Substitutions in a nanobody against a STAS domain-containing protein

Target, a STAS domain-containing protein: MYMAMNERMVNGVMVIELSGKFLNDPQVSDFVDRFSDLKESGAYKVVTDLGGVNYISSAGVGALVGGAKSLREDSGDLKLANLSERTENVLISRLGSVFNIFHTVDEAVNSF

Starting nanobody, numbered sequentially rather than by an antibody scheme: QVQLQESGGGLVQPGGSLRLSCAASGSTGPIFAMGWYRQTPGNQRELVATINDEGHTLYADSLKGRFTISRENAENTVYLQMNSLKPEDTAIYYCKYVVIDSRGRLVDYWGQGTQVTVSS

In silico complex, binder last:
Amino acid sequence: MYMAMNERMVNGVMVIELSGKFLNDPQVSDFVDRFSDLKESGAYKVVTDLGGVNYISSAGVGALVGGAKSLREDSGDLKLANLSERTENVLISRLGSVFNIFHTVDEAVNSF
Amino acid sequence: QVQLQESGGGLVQPGGSLRLSCAASGSTGPIFAMGWYRQTPGNQRELVATINDEGHTLYADSLKGRFTISRENAENTVYLQMNSLKPEDTAIYYCKYVVIDSRGRLVDYWGQGTQVTVSS
């Protein structure tokens, strides 16, 4: 089961919807490539909707960390929303409070 | 569907200037971003410059201020002013539009490309 990725604009914020398993290649490479394209186009306020993600690998976590750091260099952010309790526990246990995490996509969008 | 048409390419001597333009035909809806990329044989297409709907611009570091991107919103047209051209700027230049569809999703459109050749 492969990861699906969809992008949309919500009130000036880029929402990247992920679903499936966020594993190594090609899922992580596809995300990194598309994220780079969107940043090149001037997207700097980003929310990643993880509501459809049932598994995230170490490489997937690294890609999200890299995205957040990259956007913060340009006064933006990559915020996370709609996480399962399992996914949130994985992120917190590995990284502490690196991400700005929200219960819903709307809350994350409105935080900008 | 959006169709993009580049123009303004051609042959120019080193140190010269060219102005590329790219116009969209058809109904686009809102445009999130417009930009220019270039490609040389055997290499991947690379960023030149982008401009988003808030007017923010981004340039490839290698250009060192020689190129300027601008847009004309009334005609959905993006321009690339290229000054102090060098032989290494020889490439096919492609325009790209990132359009917001009726569902709010982003859709990428690419032009056919226009050749820029810089040689004495």

All structures and substitution effects were inferred from predictions, and none was measured.

L58G — predicted call: much worse than the starting design. In the binder's CDR2, L58 had only grazed target K39 and E40, yet with glycine the nanobody could not be placed reliably. So little contact did not explain the loss, though glycine may have loosened the local backbone. The starting design remained the parent.

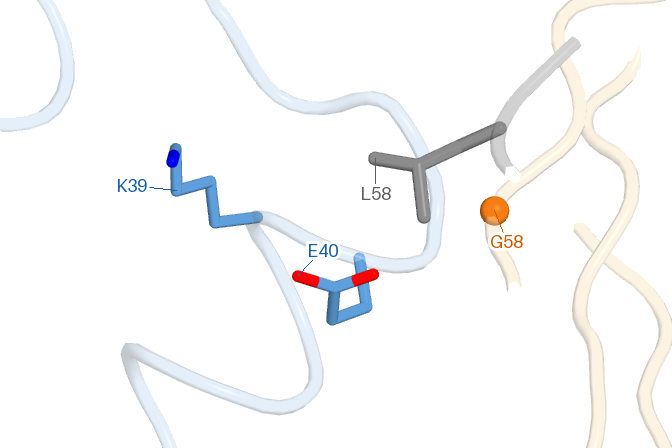
L58G beside target K39 and E40, with the old side chain in gray, the new residue in orange and target residues in blue. In every panel, a dashed line is a polar contact in that particular model; the description keeps to bonds found in a majority of the models.

With F32M and L106F in place, the binder was predicted to fall far short of the parent. F32 in CDR1 had rested against target M9, M14, S41, G42 and A43. L106 in CDR3 had shared the two methionines and made a backbone hydrogen bond with target E7. No convincing complex emerged. Replacing a flat ring with a flexible chain while enlarging its neighbor may have spoiled their shared fit.

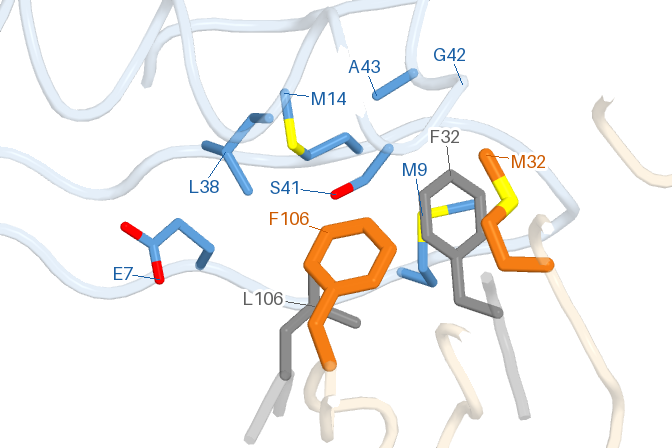
F32M and L106F near target E7, M9, M14 and S41.

With F32L and T50Y, the modelled complex seemed far more loosely bound and had no dependable orientation. T50 in CDR2 had hydrogen-bonded to the backbone of target E40 and lain against E40 and S41. Tyrosine was probably too large for that spot, although losing the binder's F32 ring could also have been responsible.

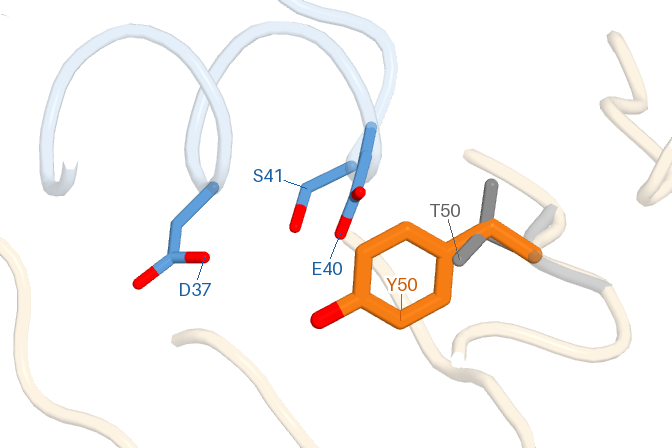
T50Y laid onto the parent's pose, with target D37, E40 and S41.

Swapped into the parent, A33S and L58I boosted predicted binding. In CDR1, S33 kept alanine's contact with target S41 and added a hydrogen bond to its backbone. I58 settled against target E40, which leucine had only brushed. A small hydroxyl and a shifted branch point both plausibly tightened the fit, but their effects were not separated. This variant became the parent.

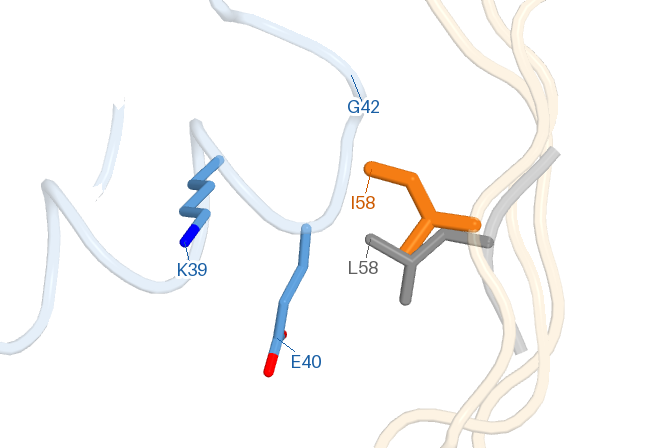
L58I beside target K39, E40 and G42.

The H56R substitution raised predicted affinity for the target. Histidine at this CDR2 position had scarcely reached target G42. Arginine lay against target G42 and Y44 and formed a salt bridge with target D74, so its greater reach and positive charge may both have helped. R56 was carried forward.

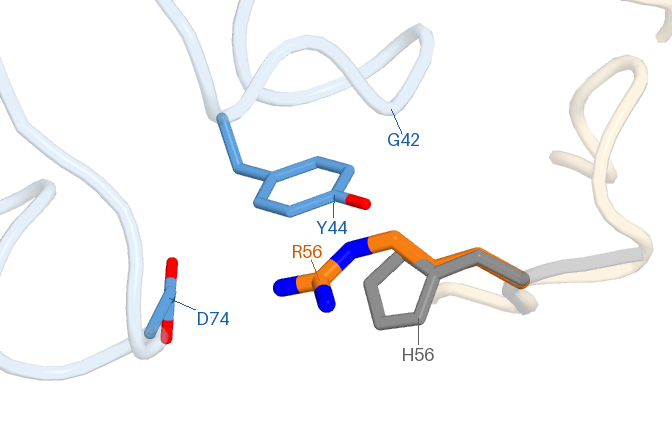
H56R with target G42, Y44 and D74.

T50G with R105F — predicted call: much worse. G50 lost threonine's hydrogen bond and kept only a trace of contact with target E40. In CDR3, F105 still touched target N6 and gained target R8, but gave up arginine's salt bridge to target E17. Binder R56 also slipped off target G42. Either lost polar interaction could have outweighed what the new ring added.

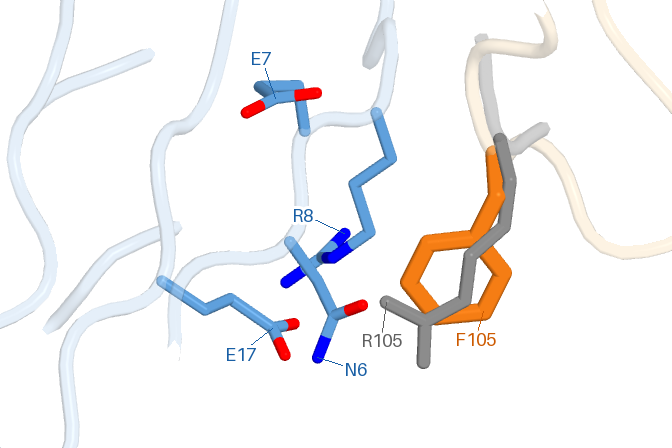
R105F with target N6, E7, R8 and E17.

With F32V and N52H, the computed complex seemed much more loosely bound. V32 hardly reached target M9, where phenylalanine had covered a broad patch. In CDR2, H52 kept asparagine's hydrogen bond to the target G42 backbone, added one to the S41 backbone and pressed against both residues. Binder R56 gained a bond to target G42 too. However, binder T50 lost its packing against target E40 and S41, and binder E54 lost its hydrogen bond to target Y44. The new bonds apparently could not make up for these losses.

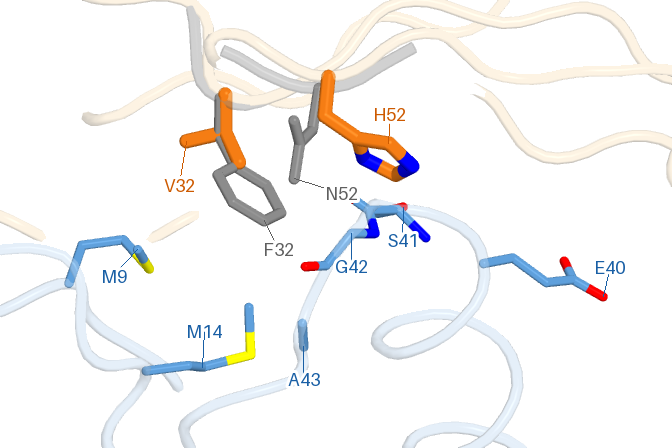
F32V and N52H with target M9, M14, S41 and G42.

Introduced into the parent, F32H and L106N severely impaired predicted binding, leaving no trustworthy placement. Binder F32 and L106 had both leaned on target M14, with F32 also covering target M9. Two polar replacements were probably poor partners for those methionines, since burying a polar group is costly unless it finds a hydrogen bond.

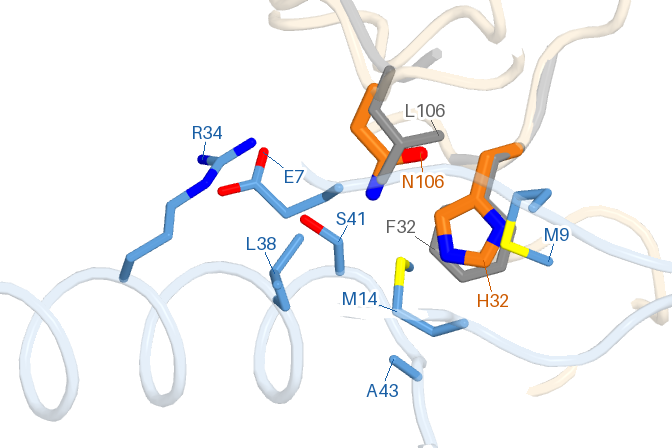
F32H and L106N laid onto the parent's pose, with target E7, M9, M14 and S41.

The S33Y substitution sharply compromised expected affinity. Serine had sat against target S41 and bonded to its backbone, whereas the tyrosine variant found no settled position. Tyrosine also carries a hydroxyl, but at the far end of a bulky ring, which suggested that this site had room only for a small residue.

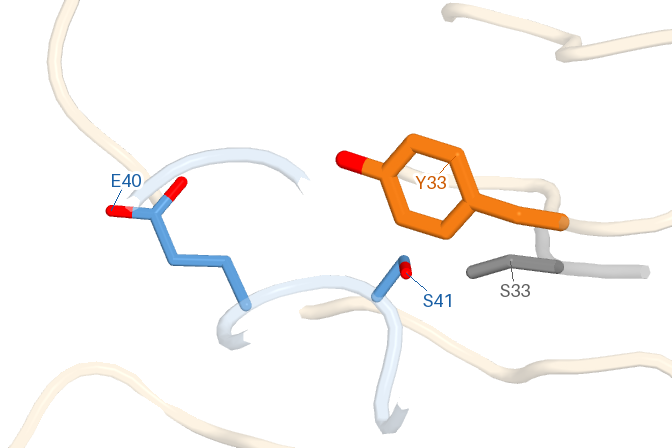
S33Y beside target E40 and S41.

With D53N and L106V in place, the binder was predicted to outbind the parent. Position 53 in CDR2 had no consistent contact with the target as either residue. V106 kept the backbone hydrogen bond to target E7 and the packing against E7 and M14, and added contact with target R8. Valine favors an extended backbone and may have suited pairing with this target strand, though removing the charge at binder position 53 could have helped indirectly. Binder R56 lost its contact with target G42 and its salt bridge to D74, so that bridge appeared dispensable. Both substitutions passed into the new parent.

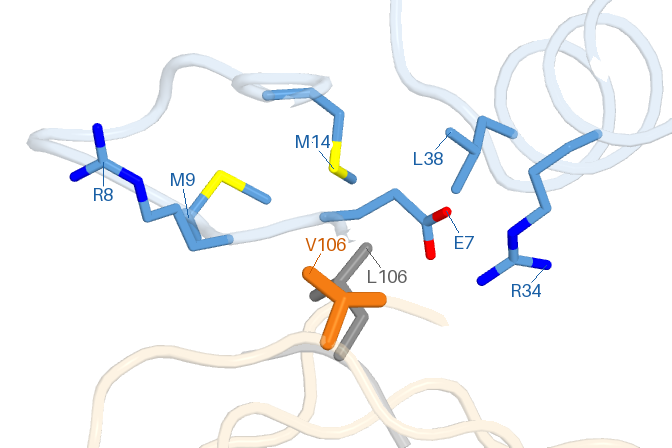
L106V with target E7, R8, M9 and M14.

T50L — predicted call: much worse. Threonine had nestled against target E40 and S41 and hydrogen-bonded to the E40 backbone, and with leucine no reliable complex was found. Leucine is larger and has no hydroxyl. Taken with the tyrosine and glycine variants, this single substitution suggested a need for threonine's compact shape, its hydrogen bond, or both.

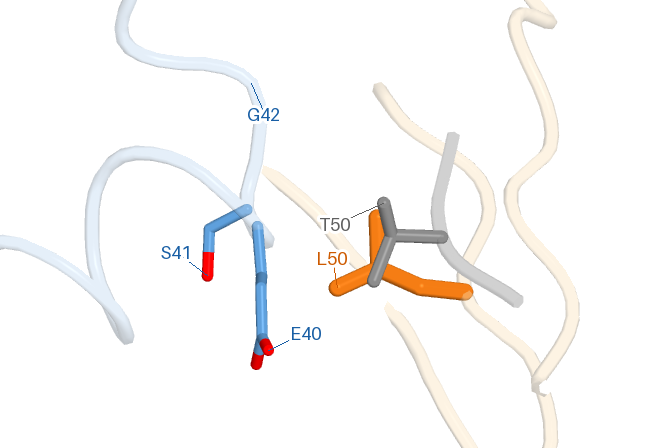
T50L beside target E40, S41 and G42.

With F32L and S33D in place, the modelled binder greatly underperformed the parent, and its position on the target became uncertain. Leucine removed the ring that had spanned target M9, M14 and S41 through A43. Aspartate would have put a negative charge near target E40, and it could not donate a side-chain hydrogen bond to the target S41 backbone as serine could. Either change might have been enough.

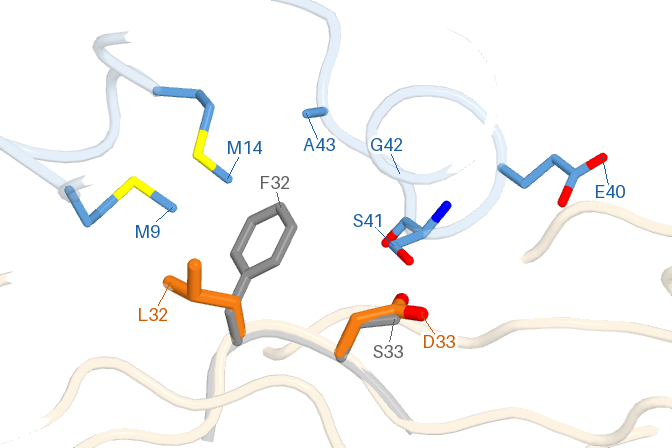
F32L and S33D laid onto the parent's pose, with target M9, M14, E40 and S41.

With F32M and R56F, the predicted complex seemed far more loosely bound. M32 still met target M14, S41 and A43 but no longer reached M9 or G42. F56 made no lasting contact, whereas arginine had lain against target Y44. Binder S33 and N52 also lost their hydrogen bonds to the target backbone, and binder T50 lost contact with target S41. The pair appeared to unseat neighboring residues as well as their own sites.

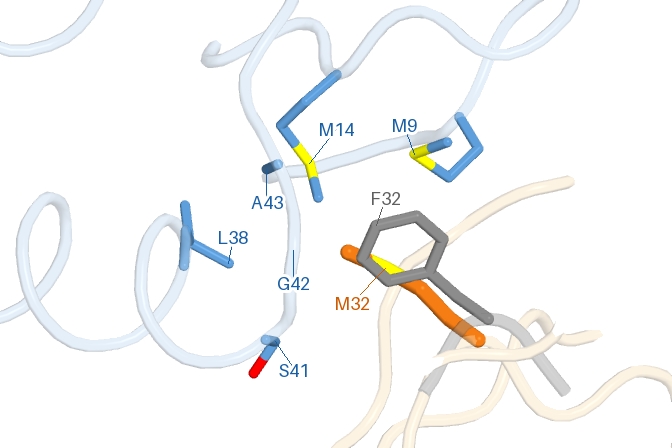
F32M with target M9, M14, S41, G42 and A43.

Swapped into the parent, N52Y and D108S strongly impaired computed binding, and no clear arrangement remained. N52 had hydrogen-bonded to the backbone of target G42, and D108 in CDR3 had formed a salt bridge with target R34. Tyrosine may have crowded the target loop. Serine removed the countercharge to target R34, possibly leaving repulsion from nearby binder K96 unbalanced.

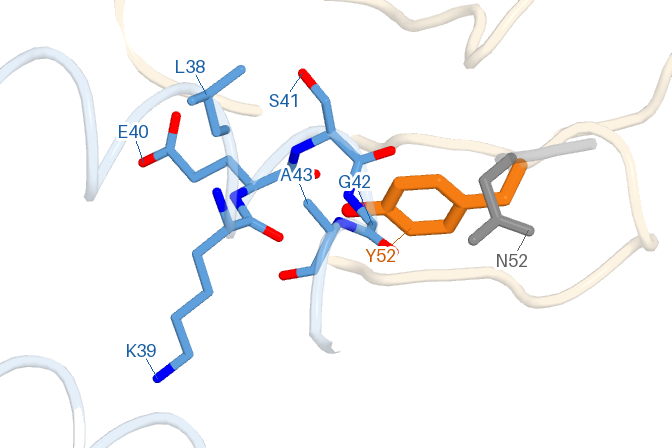
N52Y laid onto the parent's pose, with target L38 through A43.

The S33G and V106L substitutions heavily compromised predicted affinity. G33 lost the hydrogen bond to target S41 and nearly all contact with it. The restored L106 kept its backbone bond to target E7 and its packing against E7 and M14, but lost target R8. Each substitution removed a contact gained earlier, and both may have contributed.

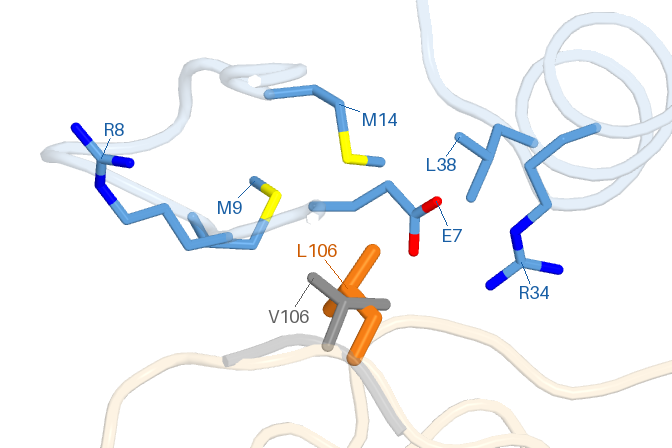
V106L with target E7, R8, M9 and M14.

I100V with V106L — predicted call: worse. In CDR3, I100 had rested on target M9, which the shorter valine only skimmed. L106 again lacked contact with target R8, and binder F32 lost target G42. Binder R56 regained target G42 and the D74 salt bridge without rescuing the variant. Since this variant and the previous one shared V106L, the smaller decline suggested that shortening I100 cost less than removing the S33 side chain. The parent was kept.

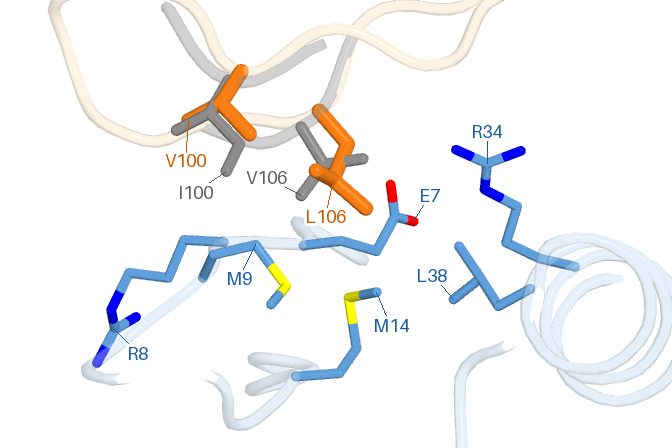
I100V and V106L with target E7, R8, M9 and M14.

The best design carried A33S, D53N, H56R, L58I and L106V. It had a confidently modelled interface and was predicted to bind far better than the start. Its sequence was: QVQLQESGGGLVQPGGSLRLSCAASGSTGPIFSMGWYRQTPGNQRELVATINNEGRTIYADSLKGRFTISRENAENTVYLQMNSLKPEDTAIYYCKYVVIDSRGRVVDYWGQGTQVTVSS

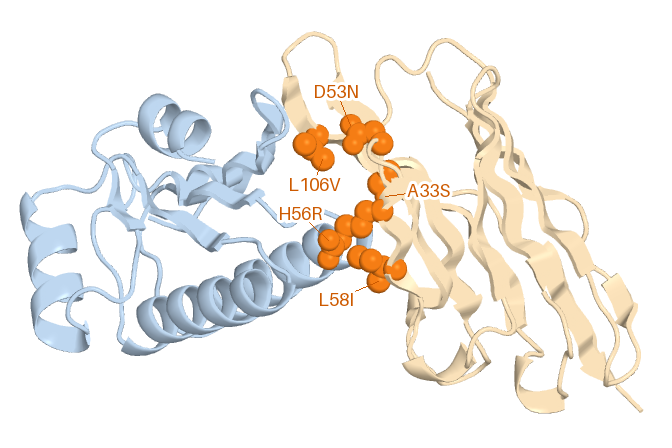
The whole final complex, with the target in pale blue, the binder in pale orange and side chains that differ from the start as orange spheres.

The predictions favored a binder that covered target M9 and M14 with closely fitted hydrophobic side chains: phenylalanine at 32, isoleucine at 100 and valine at 106. Every variant that replaced F32 fared much worse, although each carried a second substitution. Alongside this patch, the backbones of binder G104 and V106 paired with target M9 and E7.

Around target E40, S41 and G42, the preference was for compact polar residues that could bond to the target backbone, namely binder T50, S33 and N52. Binder I58 and framework L47 packed against target E40, and framework Y37 hydrogen-bonded to it. Farther out, binder E54 bonded to target Y44 and binder D108 paired with target R34. Arginine was favored at binder position 56, where its contact with target Y44 proved more persistent than its salt bridge.

The clearest things to avoid, from single substitutions, were a bulky ring at binder position 33, leucine at 50 and glycine at 58. Paired substitutions also argued, less directly, against polar residues over the target methionines, glycine at binder positions 33 or 50, and rings at 52. Extra hydrogen bonds or a recovered salt bridge did not improve predicted binding in variants that gave up packing on target M9.